User: The target is a DUF2442 domain-containing protein.

Target sequence: MPTPIKWRVNAVEVVGHLSLLVTFNDGTQGRVTIAPQWLTGVFADLQQPDMFKAVFVEHGAVTWENGLDLDPKSMYDAIAAHGHYNIV

Starting minibinder sequence: QNSPYDFIGPRQFKLFYEFYKKRGENEELAEKLRKVEEGWDSGEDPSSDRKYLFRNNPELRRFFLEFLEALQ

Reply: Every structure and outcome here is a computed prediction, with no experimental measurement behind it.

User: How's binding affected by W40Y/D45S in the binder?

Reply: Positively, by prediction, so this becomes the running best. In the second helix, Y40 keeps tryptophan's contacts with target W7 and R8, gives up H59, G60 and P72, and gains a hydrogen bond to D71. Loop residue S45 replaces a salt bridge to target K73 with a hydrogen bond. This design alone can't tell which change helps.

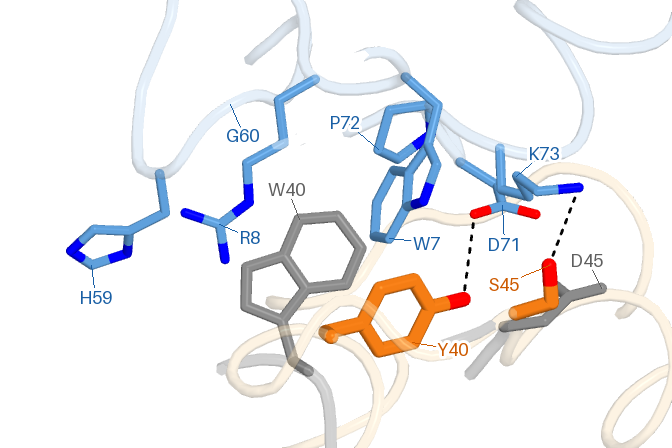
W40Y/D45S near target W7, R8, H59, D71 and K73, with old side chains gray, new ones orange and target residues blue. Dashes in these pictures mark polar contacts in a single prediction; the description keeps to bonds found in a majority of the models.

User: How does L68K look for binding?

Reply: Poor; predicted binding deteriorates, and L68 stays. Both side chains only graze target F43 from the fourth helix, while binder Q12 shifts from target G67 to D69. A charged residue may suit that aromatic neighbour less well than leucine does.

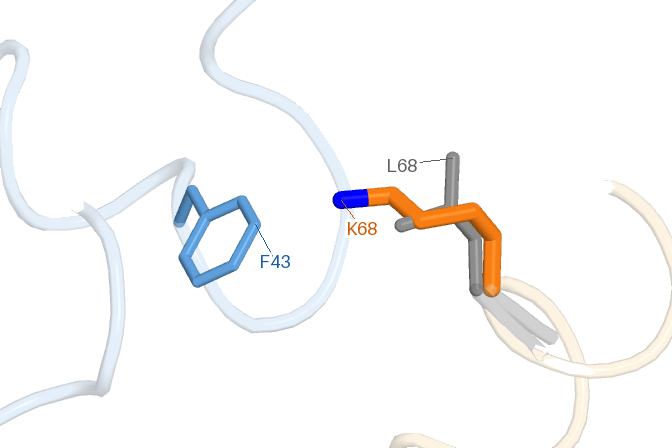
L68K beside target F43.

User: Would P10H/Q12Y be considered affinity-maturing?

Reply: No, it erodes predicted affinity. In the first helix, P10 rests against target A61 and P72, whereas histidine only brushes D69. Y12 lies against target F43, G67 and L68 but lacks glutamine's hydrogen bonds to G67 and D69. Either loss could outweigh the added packing.

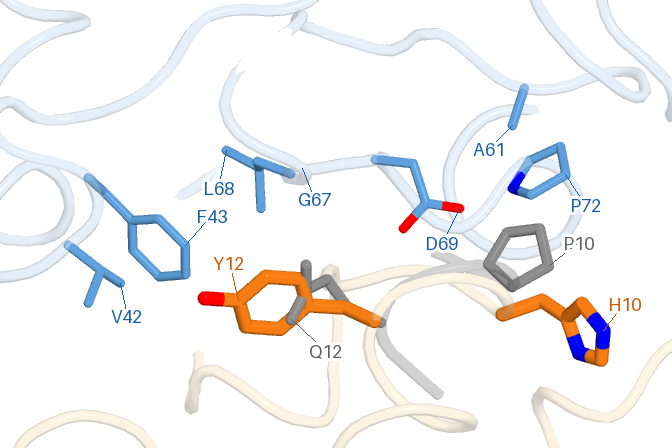
P10H/Q12Y among target F43, A61, G67, L68, D69 and P72.

User: Should I expect Q1S/S48E to boost binding?

Reply: Yes, a boost is predicted, and both changes carry forward. The binder's first residue has only glancing contacts before and after. In the third helix, S48 has no stable partner, and E48 sits near the like charge of target D77, so direct contacts don't explain the gain. It may be indirect: binder S45 now packs against target W7 and K73, and binder K51 hydrogen-bonds to target S74, although binder Y40 lets go of target W7 and D71.

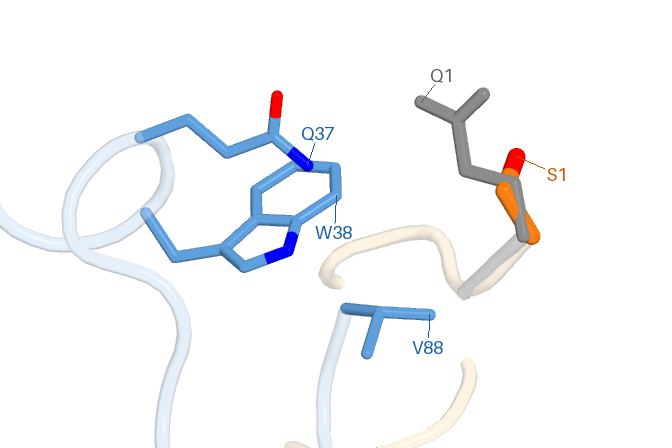
Q1S near target Q37, W38 and V88.

User: Describe how the F7G/Y40W variant binds the target compared with the running best.

Reply: It is predicted to bind far more weakly. G7 keeps the loop's backbone hydrogen bond with target D71, but has no ring to lay against W38 and I87. Binder P4 also loses target W38. W40 retains the backbone bond to target R8 and adds packing on P72. The missing ring is the likelier cause, though the pair doesn't isolate it.

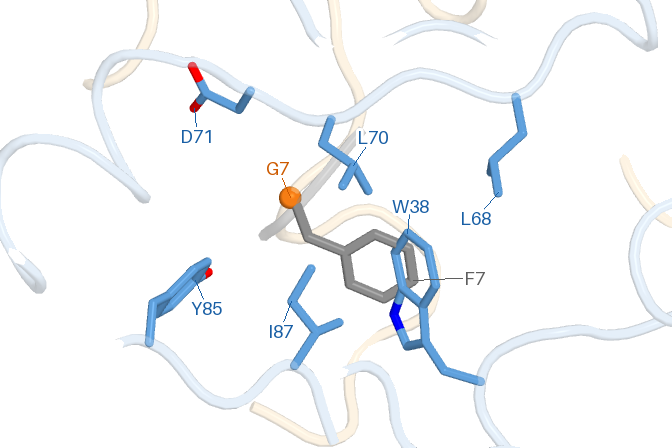
F7G near target W38, D71 and I87.

User: How's binding affected by G43L/R50Y?

Reply: Very negatively, in the prediction. R50, in the third helix, forms a salt bridge with target D71, while tyrosine finds no lasting contact. Loop residue L43 merely skims target W7, much as glycine does, and binder Y40 loses its bond to target R8. Losing the charge pair is plausibly costly, but replacing a flexible glycine may also strain the loop.

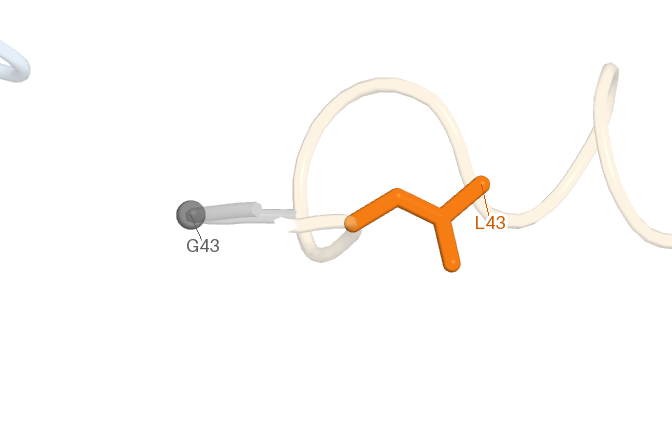
G43L, with the old binder laid onto the new pose and no target residue close enough to draw.

User: How does F7Y/G9A look for binding?

Reply: Very poor; predicted binding falls sharply. Y7 preserves phenylalanine's contacts with target W38, I87 and D71. A9 presses against target D69 and L70 and loses glycine's backbone-to-backbone hydrogen bond with D69. That suggests too little room for even a methyl group where the chains meet, although tyrosine's hydroxyl could share the blame.

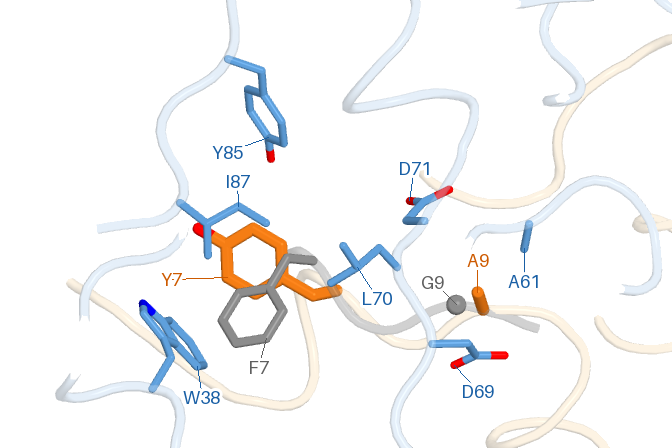
F7Y/G9A beside target W38, D69, L70, D71 and I87.

User: Would P4E/L71G be considered affinity-maturing?

Reply: No, computed affinity drops. E4 still lies against target W38, as proline does, but G71 gives up most of leucine's contact with target V42. Binder N2 also loses a hydrogen bond to target V88. Less hydrophobic cover from the fourth helix or a looser opening loop could account for it.

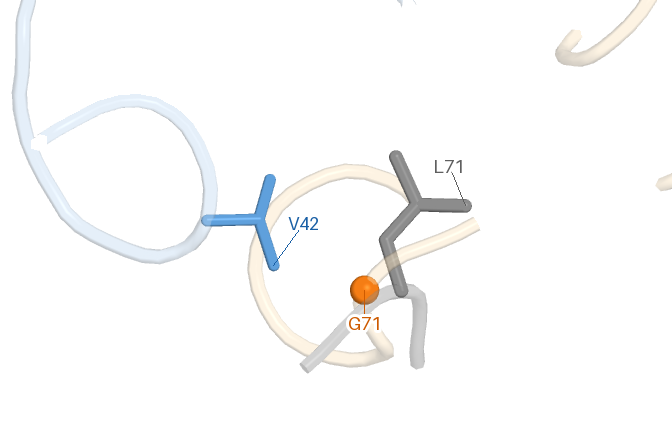
L71G beside target V42.

User: Should I expect S45D to boost binding?

Reply: No, expect a decline. Restoring aspartate brings back the salt bridge to target K73, but loses serine's packing against W7 and puts a negative charge near D77. A small neutral residue seems to fit this mixed surface better, which suggests D45S contributes to the earlier gain.

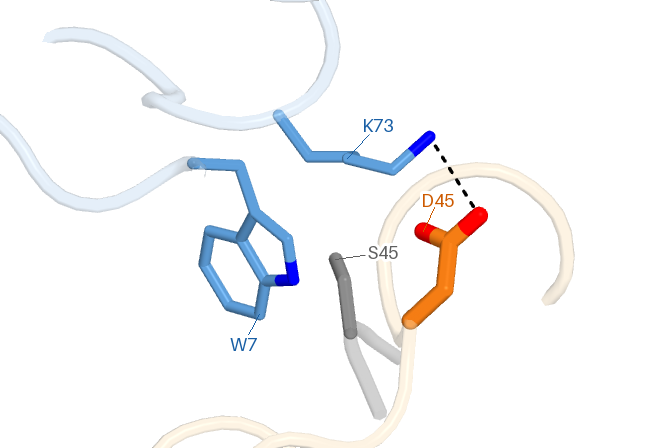
S45D beside target W7 and K73.

User: Describe how the G9P/G43Y variant binds compared with the running best.

Reply: Predicted binding is far weaker, and the binder can't be placed reliably, so its new contacts are unknown. G9 normally bonds to target D69 through its backbone, while G43 only brushes target I5 and W7. Proline lacks an amide hydrogen and restricts the backbone, so it could break the D69 pairing, though Y43 may contribute.

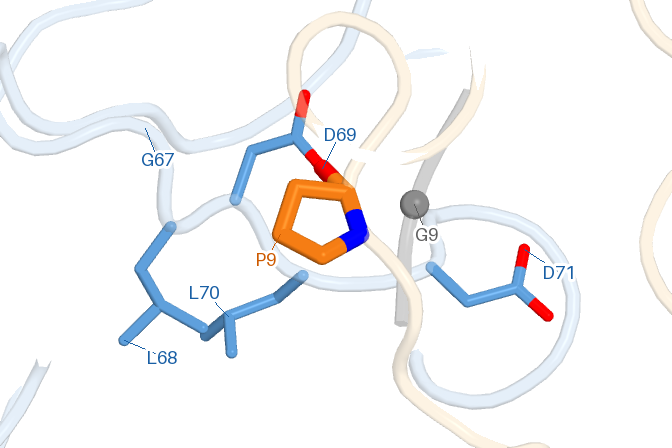
G9P near target G67, L68, D69, L70 and D71.

User: How's binding affected by R50E?

Reply: Negatively, with a large predicted loss. The salt bridge to target D71 disappears, glutamate finds no stable partner, and binder S45 comes away from target W7 and K73. Binder Y40 picks up contacts with target D71, evidently without compensating. This single change supports keeping a positive side chain opposite that aspartate.

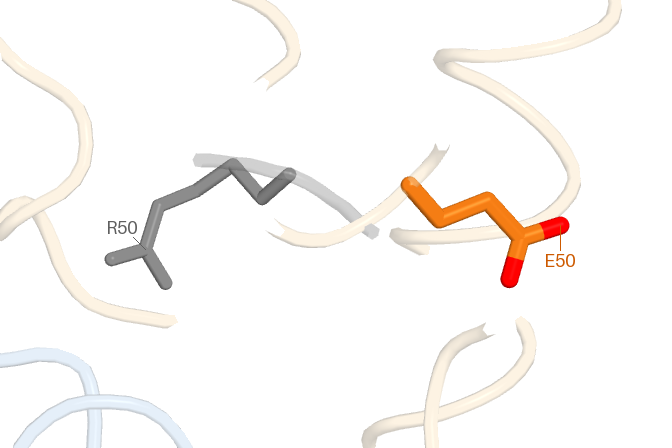
R50E, with the old binder laid onto the new pose and no target residue near enough to show.

User: How does F13V/S47A look for binding?

Reply: Poor; modelled binding weakens. In the third helix, A47 trades serine's hydrogen bond to target D71 for packing against K73, and binder S45 loses target W7 and K73. Neither F13 nor V13 holds a target contact, so any effect there may come through the binder's own fold. This design can't separate the two.

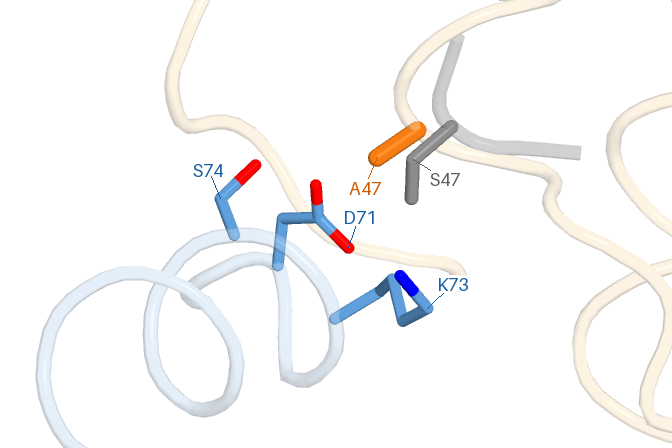
S47A near target D71, K73 and S74.

User: Would P10A/D41K be considered affinity-maturing?

Reply: No, it severely erodes predicted affinity. A10 gains a backbone hydrogen bond to target D69 but loses proline's packing against A61. D41, in the second helix, lies at the edge of target R8; lysine has no steady contact, and neighbouring binder Y40 loses its bond to R8. Both lost packing and repulsion between positive charges are plausible.

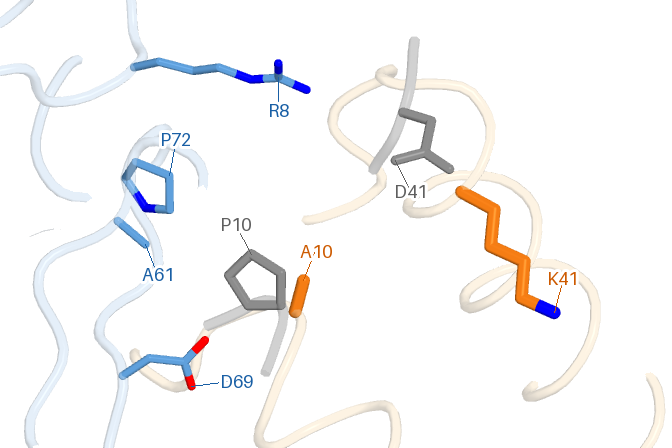
P10A/D41K with target R8, A61, D69 and P72.

User: Should I expect R11S to boost binding?

Reply: No, expect about the same binding, so R11 stays. Arginine reaches from the first helix across target T63 and D69 to hydrogen-bond with the backbone of W64. Serine keeps the backbone bond and packing with D69 and adds a side-chain bond to it, which may offset the shorter reach.

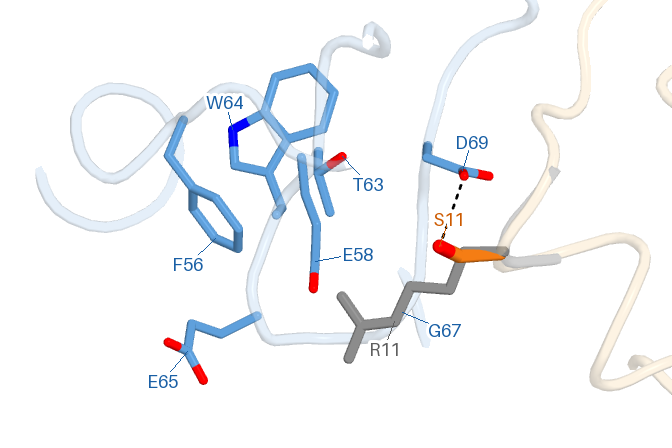
R11S near target E58, T63, W64 and D69.

User: Describe how the Q12M variant binds compared with the running best.

Reply: It is predicted to bind more tightly and becomes the running best. Methionine keeps the packing against target F43 and G67 and the backbone bond to D69, dropping only glutamine's hydrogen bond to G67. A flexible nonpolar chain probably suits F43 better. The earlier design with the bulkier Y12 loses the D69 bond, though it also changes P10.

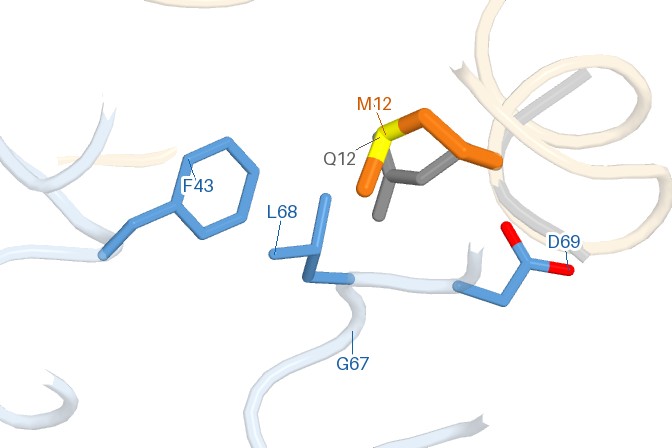
Q12M among target F43, G67, L68 and D69.

User: How's binding affected by S47A alone?

Reply: It isn't, really, by prediction, and S47 stays. Alanine loses the hydrogen bond to target D71 and only skims D71 and S74, so that bond appears dispensable. This points toward F13V in the earlier pair, although the running best now differs at position 12.

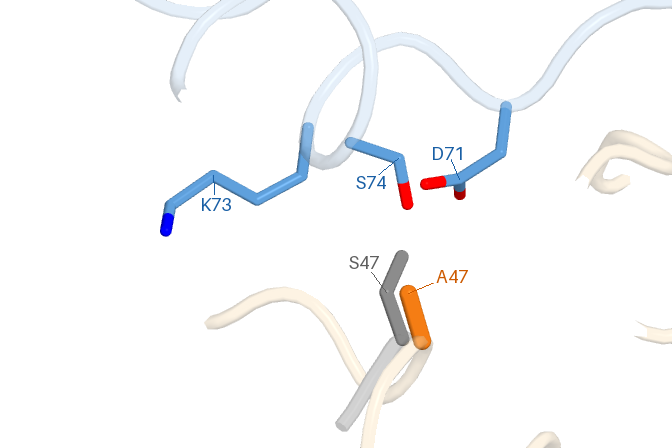
S47A beside target D71, K73 and S74.

User: How does D6A/S47A look for binding?

Reply: Poor; computed binding deteriorates. Loop residue 6 has only slight contact with target D71 and S74 either way, and A47 exchanges its bond to target D71 for packing on K73. Binder R11 loses a salt bridge with target E58, and binder K51 its bond to target S74. Since S47A alone is neutral, D6A is implicated, by itself or in combination.

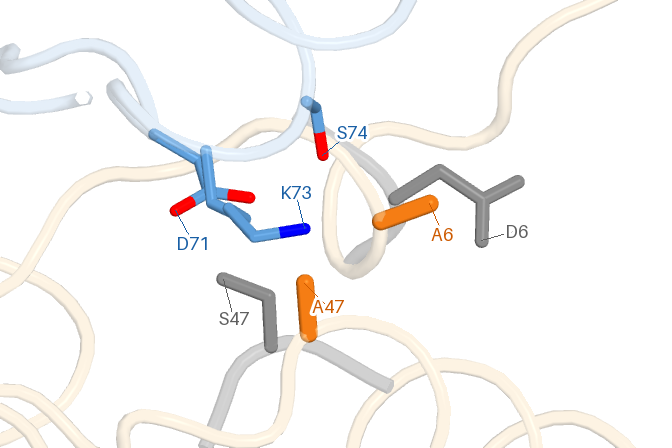
D6A/S47A near target D71, K73 and S74.

User: Would P10G be considered an affinity-maturing change?

Reply: No, it lowers predicted affinity. Like alanine, glycine makes a backbone bond to target D69 but gives up the packing against A61, and binder Y40 again loses target R8. Proline probably supplies both a snug contact and a rigid start to the helix, consistent with the losses in the histidine and alanine designs.

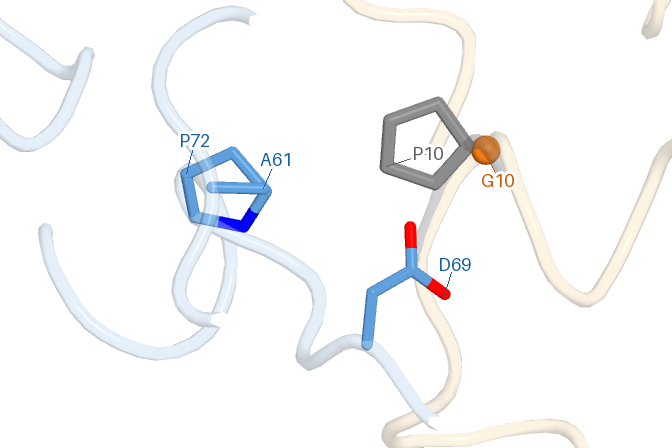
P10G near target A61, D69 and P72.

User: Should I expect D6A/K32L to boost binding?

Reply: No, expect a steep decline. A6 grazes target D71, S74 and Y85 just as aspartate does, and position 32, in the second helix, has no lasting target contact as lysine or leucine. The contacts don't explain this loss. Both designs containing D6A fare worse, but the share due to K32L is unknown.

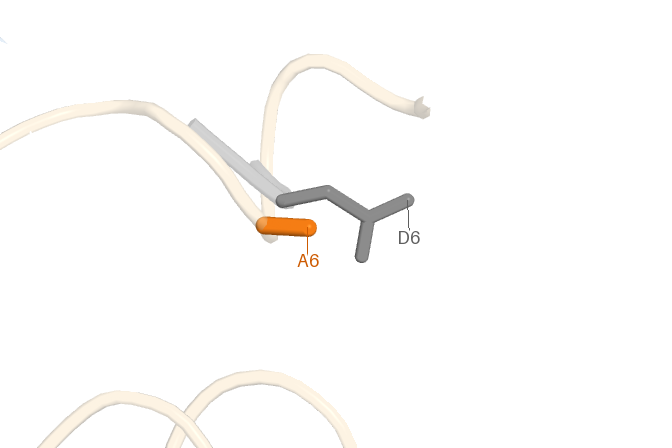
D6A, with no target residue close enough to draw.

User: Which design is best overall, and what does this target want from a binder?

Reply: The best carries Q1S/Q12M/W40Y/D45S/S48E. It is predicted to bind far better than the start, with a confidently modelled interface.

Final sequence: SNSPYDFIGPRMFKLFYEFYKKRGENEELAEKLRKVEEGYDSGESPSEDRKYLFRNNPELRRFFLEFLEALQ

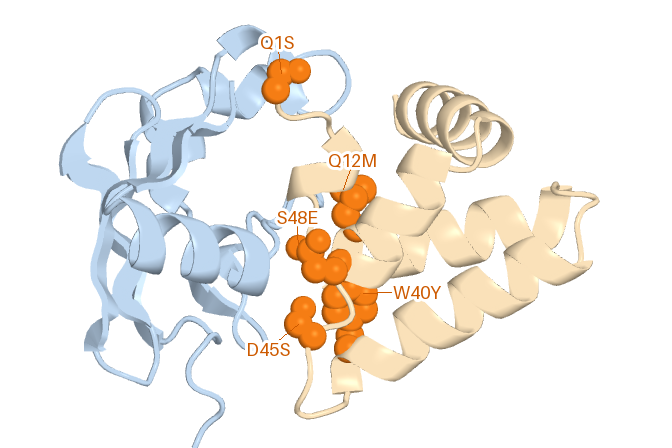
The final complex, with the target pale blue, the binder pale orange and the side chains that differ from the start as orange spheres.

The predictions favor a binder loop that pairs its backbone with target D69 and D71. Along that stretch, they favor F7 against target W38 and I87, glycine at 9 where the chains meet, proline at 10 against target A61, and a flexible hydrophobic M12 against target F43. Beyond it, they favor a positive R50 opposite target D71, a small neutral S45 by target W7 and K73, and leucines at 68 and probably 71 over target F43 and V42.

Binder position 11 tolerates serine, and 47 tolerates alanine on its own. S1, Y40 and E48 arrive only in pairs, so their separate value is uncertain.

The predictions argue against a negative charge at binder 45 or 50, lysine at 68, and replacing P10. On the less direct evidence of paired changes, they also disfavor removing the ring at 7, enlarging G9, and trimming D6 or F13, even though those last two make little contact with the target.